Mutating an antibody Fv against a bacterial AraC/XylS-type protein

The target is a bacterial HTH AraC/XylS-type domain-containing protein: MPMQHAVIGALPGGKLRRVMAYIQSNLHRELRLAELSAVVHMSPYHFARLFKRATGVSPYRFVVHRRMDASIALLTTSTSSISSIARAVGFKTASHFATTFRRLTGVTPSAYQAGRAGVANSRAATSSARHSA

The starting Fv, numbered sequentially along each chain: VH: EVQLQESGPSLVKPSQTLSLTCSVTGDSITSGLWSWIRKFPGNKLEYMGYISSSGKTYYHPSLKSRISITRDTSKNQHYLQLSSVTTEDTATYYCANNKLDYWGEGTLVTVSA VL: DIVLTQSPATLSVTPGDSVSLSCRASQSGLFSLHWYQQKSHESPRLLIKYTSMLESGIPSRFSGSGSGTDFTLSINSVETEDFGMYFCQQGLLRPFTFGGGTKLEIK

The two are predicted to dock like this:
Amino acid sequence: MPMQHAVIGALPGGKLRRVMAYIQSNLHRELRLAELSAVVHMSPYHFARLFKRATGVSPYRFVVHRRMDASIALLTTSTSSISSIARAVGFKTASHFATTFRRLTGVTPSAYQAGRAGVANSRAATSSARHSA
Amino acid sequence: EVQLQESGPSLVKPSQTLSLTCSVTGDSITSGLWSWIRKFPGNKLEYMGYISSSGKTYYHPSLKSRISITRDTSKNQHYLQLSSVTTEDTATYYCANNKLDYWGEGTLVTVSA
Amino acid sequence: DIVLTQSPATLSVTPGDSVSLSCRASQSGLFSLHWYQQKSHESPRLLIKYTSMLESGIPSRFSGSGSGTDFTLSINSVETEDFGMYFCQQGLLRPFTFGGGTKLEIK
């Protein structure tokens, strides 16, 4: 273990940083589990277990989260089409991107791009909508 | 290495406009987002807003009527203006990059008569 | 707005103790939760990004974890340079918000 205070049951910090950097640099294309595990010279199953211990989520879910974060950056900095942004962050279709984005953030990508984020919906009959300033 | 430095007056009178400059070196302000954050007495942090690489802005809703974030790309600077200040705007003001991993040193601005 | 509630407000320890600082979110699904340290007269310093990713240059005695609405910053064997303020921060939903902070102080 290269770390001073060993992290038992988790990826060594250097390998974790390497695979995270690899993911971040390659979000635009398909990232297969075998490819990620090869970056750190592990079998896919062993890698997935250790990665989850180190990060709290599976490699697949981690990639999705990074893609959503990258898409938020693009949605806030540009007026590019939703389909263009979806492809730039590694989604094959705008439909799948939009569904995933809304499920994880609660708003559509187009609403987010327009600056609408969590504004009380007139159809919501909740007390928070009545008390929101 | 990215470095940010806030500058501006340390004392502002109530009802005036607070104006601060963030000077950036080691990166271009035409890439990513550039943010303003403030820390109140009592250690409360508030994210105030940003200006994007395309010049698009976002402002915290509680500040939207009083805040303006602008930039001068030729000087690699971005600016905060906060109008109609009160003593409740007394805080240390920071600028930071998109990921909030590079922060300026901060500048204390006191609002008092 | 996403409210981040940190506890305890103050944590008094001796060097060598191991501690955990809590951050509870008002809603789940925050995959963009981060931890900052701020010492007196310094600007905030990013320690942990995305719940558990240790920032480059941060000692391995720091770690982060979390699920649902509950997030934790852990320091294994506190050192004297670790005393100061700790903040959690979410950068997912606008407005972006910080927790109220935990002061880590010498007992």

All structures here are computed, so every effect on binding is a prediction rather than a measurement.

1. What does heavy Y58Q + light M53E + light L54W do to the starting design? Predicted affinity increases greatly, and this mutant becomes the template. Where light L54 had no steady partner, the broad tryptophan ring lies against target L16 and R17. Heavy Q58 hydrogen-bonds to the target G115 backbone, and as the pose shifts, the light I58 backbone bonds to target R17. These gains probably outweigh light E53 giving up methionine's packing on target M20 and F62.

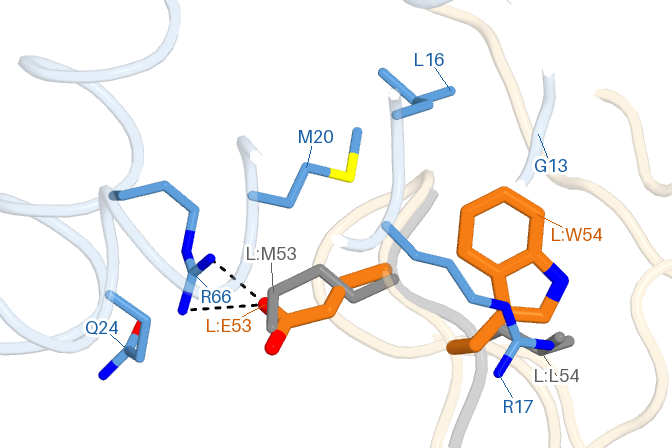
Light M53E + L54W near target L16, R17 and M20, with old side chains gray (overlaid on the new pose), new ones orange and target residues blue. Throughout, dashed lines are the polar contacts of just the one model drawn; only those that persist from model to model count as bonds in the text.

2. How does heavy L33K + heavy N98D + light Y50L fare? It ranks far worse than the template, with no reliable pose to inspect. In the template, heavy L33 rests on target T76 and T77, heavy N98 grazes T77, and light Y50 covers target R66 and D69. Adding charges beside the threonines or removing the aromatic ring could each be responsible.

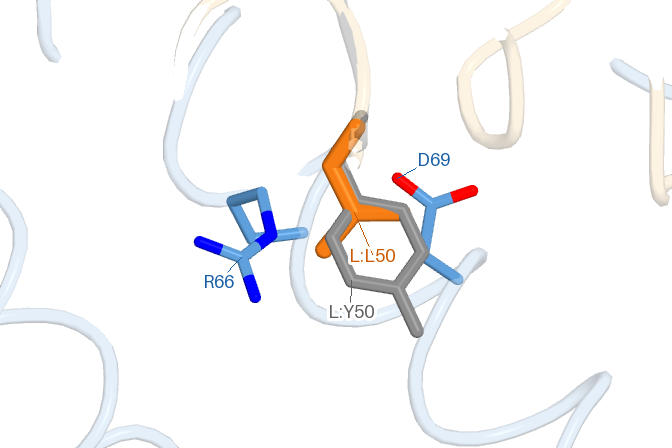
Light Y50L, overlaid on the template's pose, beside target R66 and D69.

3. What about heavy Y50Q + heavy K56I + light Y50W? Predicted binding is much weaker, and the pose is again uncertain. Heavy Y50 only brushed target T76, but heavy K56 donated a hydrogen bond to the target Q113 backbone, which an isoleucine side chain cannot do. Tryptophan may also fit poorly in light Y50's place against target R66 and D69.

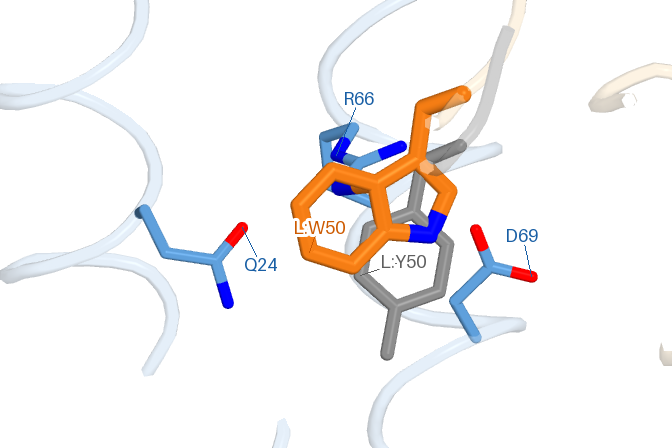
Light Y50W with target Q24, R66 and D69.

4. Does heavy N98S + heavy D101E + light L92M change anything? It is predicted to bind better and becomes the template, though the contacts do not explain why. Neither mutated CDR-H3 residue touches the target steadily. Light M92 keeps leucine's backbone hydrogen bond to target Y112 but, in this model, loses its packing on target I72.

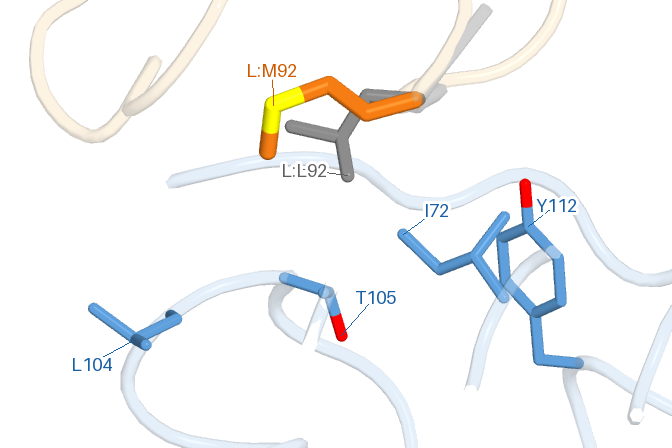
Light L92M among target I72, L104, T105 and Y112.

5. What follows from light F31H + light W54E? Predicted affinity decreases sharply. Light F31, in CDR-L1, sits against target H65, M68, D69 and L104, while the more polar histidine retains only H65. Light E54 merely grazes target R17 and leaves L16. The pose moves, and the light framework loses its hold on target R17 and T55. Both sites appear to favor a large nonpolar ring, though their effects cannot be separated.

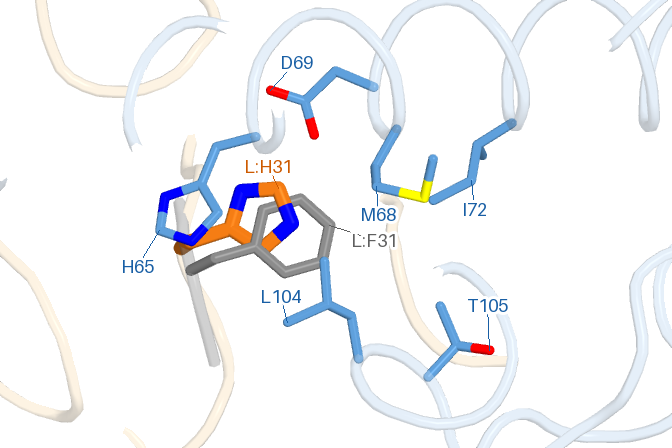
Light F31H facing target H65, M68, D69 and L104.

6. How does light S28D + light F96Y compare with the template? It ranks worse. Tyrosine's hydroxyl lets light 96 hydrogen-bond to target Y112, which phenylalanine only brushed, and light 28 has no steady partner before or after. The contacts leave the drop unexplained, but show that an added hydrogen bond need not improve a design.

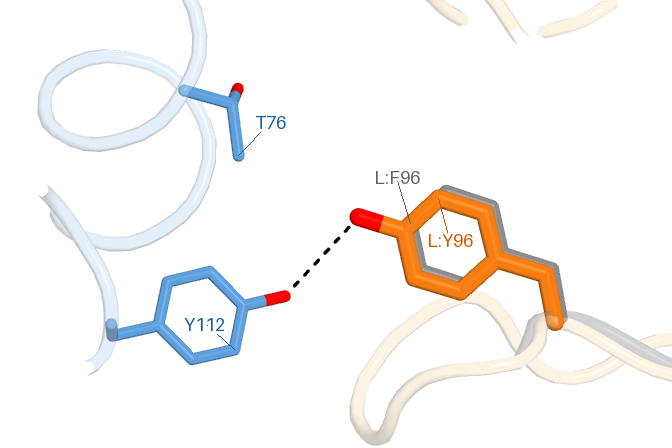
Light F96Y near target T76 and Y112.

7. What happens with heavy G32P + heavy Y50N + light R94T? The combination is predicted to diminish binding greatly. Light R94 lay along target Y112 and G115 and bonded to the Y112 backbone, while the short threonine scarcely reaches Y112. Heavy N50 loses tyrosine's packing on target T76, and heavy P32 grazes T77 as glycine did. In the shifted pose, CDR-H2 finds new contacts, but light S32 releases target D69 and light W54 leaves target L16, so the cost may be widely spread.

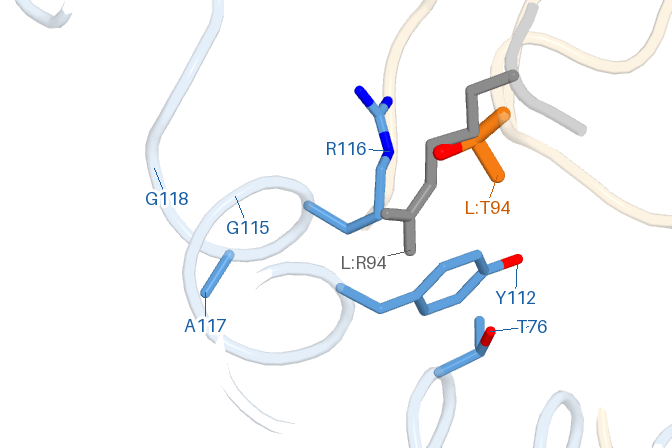
Light R94T beside target Y112, G115 and R116.

8. Where does heavy T57I + light E53I lead? Predicted binding is stronger, making this the new template. Heavy 57 has no steady target contact either way. Light 53, in CDR-L2, trades glutamate's contact with target M20 for isoleucine's packing on target Q24 and F62, and the light F31 backbone gains a bond to target R66. A nonpolar side chain plausibly suits this partly hydrophobic patch better than a charge.

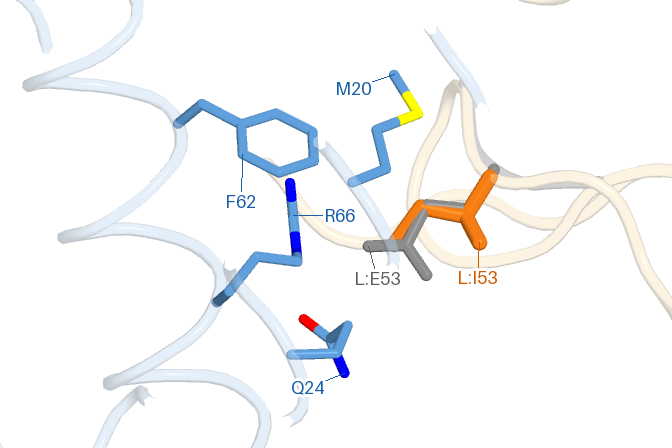
Light E53I among target M20, Q24, F62 and R66.

9. What is the effect of heavy L33V + light S28D + light F31L? The mutant is predicted to bind far worse. Heavy V33 keeps target T77 but no longer reaches T76. Light L31 retains target H65, M68 and L104, yet loses D69 and the backbone bond to R66, hinting that shape matters here as well as hydrophobicity. Light D28 drops serine's faint contact with target A120 to S122, and light S60 loses its bond to target R17.

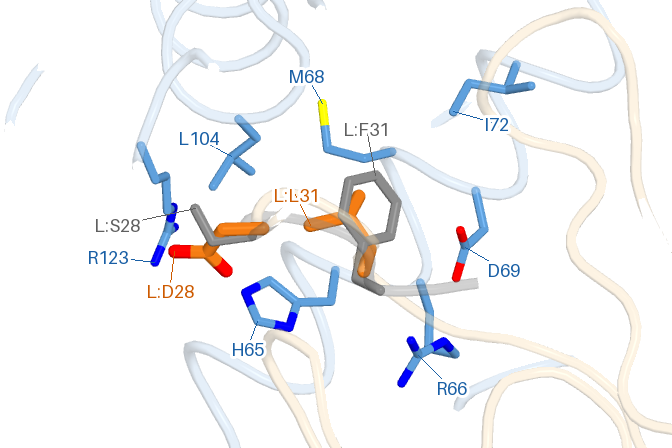
Light F31L + S28D with target H65, R66, M68, D69 and L104.

10. How does heavy L33Y + light S28N + light G91Y rank? It comes out worse. Heavy Y33 rests on target T76 and T77 as leucine did, light Y91 only skims target I72 and Y112, and light N28 has no steady partner. Meanwhile, light S60 loses target R17 and light R94 loses target A117. The extra bulk may disturb the fit without adding useful packing.

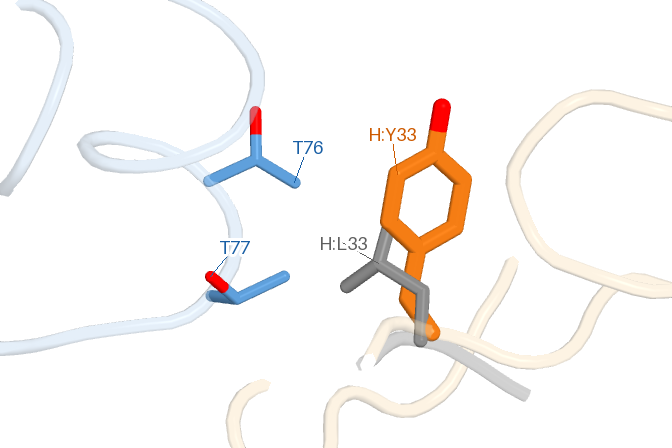
Heavy L33Y against target T76 and T77.

11. What comes of heavy Y50W + heavy S54G + light R94A? Predicted binding is essentially unchanged, so the template stays. Heavy W50 still covers target T76, heavy G54 forfeits serine's bond to the target T77 backbone, and light A94 gives up arginine's packing and its bonds to the target Y112 and R116 backbones. New packing by light F31 on target I72 and T105, and by light L93 on Y112, may compensate. Light R94 therefore looks replaceable in some settings.

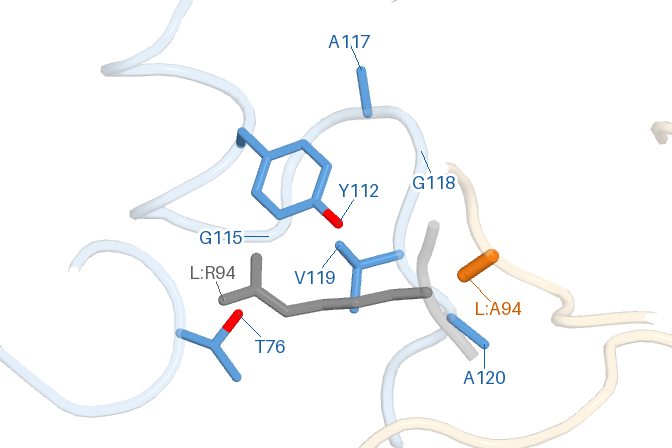
Light R94A near target Y112, G118 and V119.

12. And light Q27W + light W54D + light R94I? Predicted affinity decreases. Light D54 forms a salt bridge with target R17 but abandons L16 and M20, suggesting that charge pairing does not replace the ring's coverage. Light W27 loses glutamine's bond to the target A120 backbone. Light I94 keeps arginine's packing on target Y112, G115 and A117 without its hydrogen bonds, so any of the mutations could contribute.

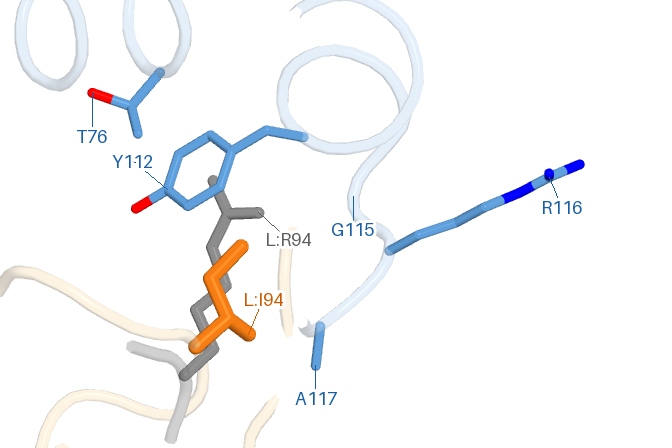
Light R94I alongside target Y112, G115 and A117.

13. What does light Q27F + light F31K + light L93W do? It ranks far worse and yields no dependable pose. Phenylalanine cannot copy light Q27's side-chain hydrogen bonding, lysine brings a charge to the patch around target M68 and L104, and tryptophan may crowd light L93's site against target T105 and G118 to A120. Each is a plausible cause.

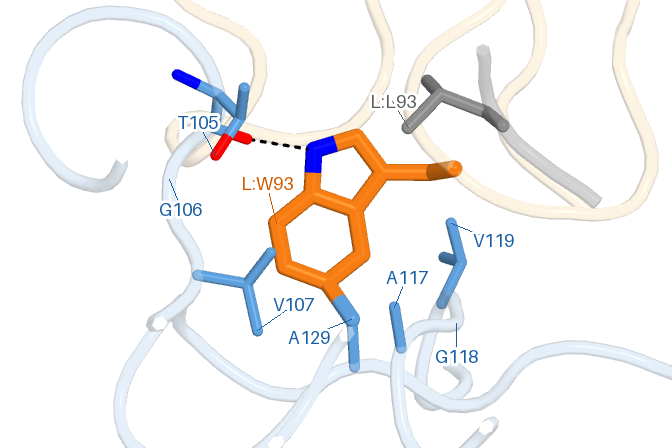
Light L93W near target T105, G118 and V119.

14. How does heavy S54G + heavy K56S + light M92F perform? It is predicted to bind worse. Heavy K56 reached the backbones of target L75, S78 and Q113, whereas the short serine only grazes T76. Heavy G54 again loses the bond to target T77. Light F92 preserves methionine's contacts with target I72, T105 and Y112, although light L93 loses T105 and light F31 its bond to target R66. Since heavy S54G also appears in the neutral mutant 11, losing the lysine is the leading suspect.

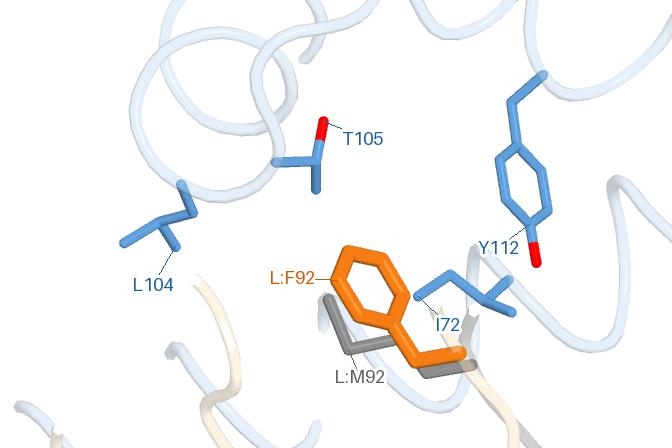
Light M92F among target I72, T105 and Y112.

The best design is mutant 8, which is predicted to bind far better than the start. It carries heavy T57I + Y58Q + N98S + D101E and light M53I + L54W + L92M: VH: EVQLQESGPSLVKPSQTLSLTCSVTGDSITSGLWSWIRKFPGNKLEYMGYISSSGKIQYHPSLKSRISITRDTSKNQHYLQLSSVTTEDTATYYCANSKLEYWGEGTLVTVSA VL: DIVLTQSPATLSVTPGDSVSLSCRASQSGLFSLHWYQQKSHESPRLLIKYTSIWESGIPSRFSGSGSGTDFTLSINSVETEDFGMYFCQQGMLRPFTFGGGTKLEIK

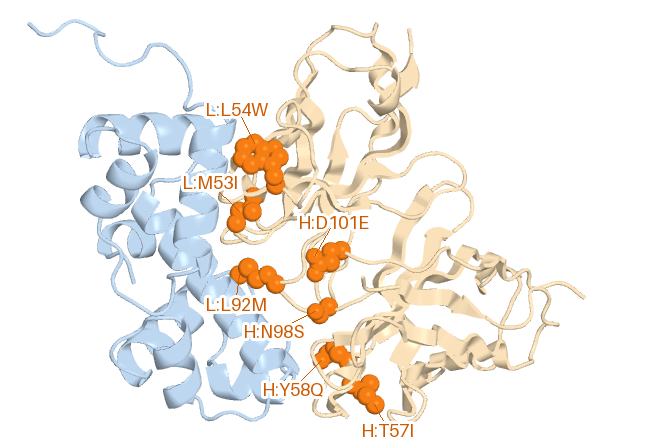
The whole final complex, with the target pale blue, the binder pale orange and side chains that differ from the start as orange spheres.

What does this target want from a binder? The predictions favor nonpolar cover for its helices: light W54 on target L16, R17 and M20, light I53 on target Q24 and F62, light F31 on target H65, M68, D69 and L104, and light Y50 on target R66 and D69. Flexible or medium-sized hydrophobic residues suit light M92 and L93 near target T105, and heavy L33 at target T76 and T77.

Around that packing, the models favor hydrogen-bond donors that reach the target backbone, notably the long heavy K56, along with heavy S53 and light Q27. Light R94 and heavy S54 do similar work but seem less essential. The light framework adds contacts at target R17 and T55.

The predictions disfavor acids at light 54, replacements for light F31, light Y50, heavy L33 or heavy K56, and trading broad packing for a salt bridge. Because mutations always come in groups, these residue preferences remain inferences.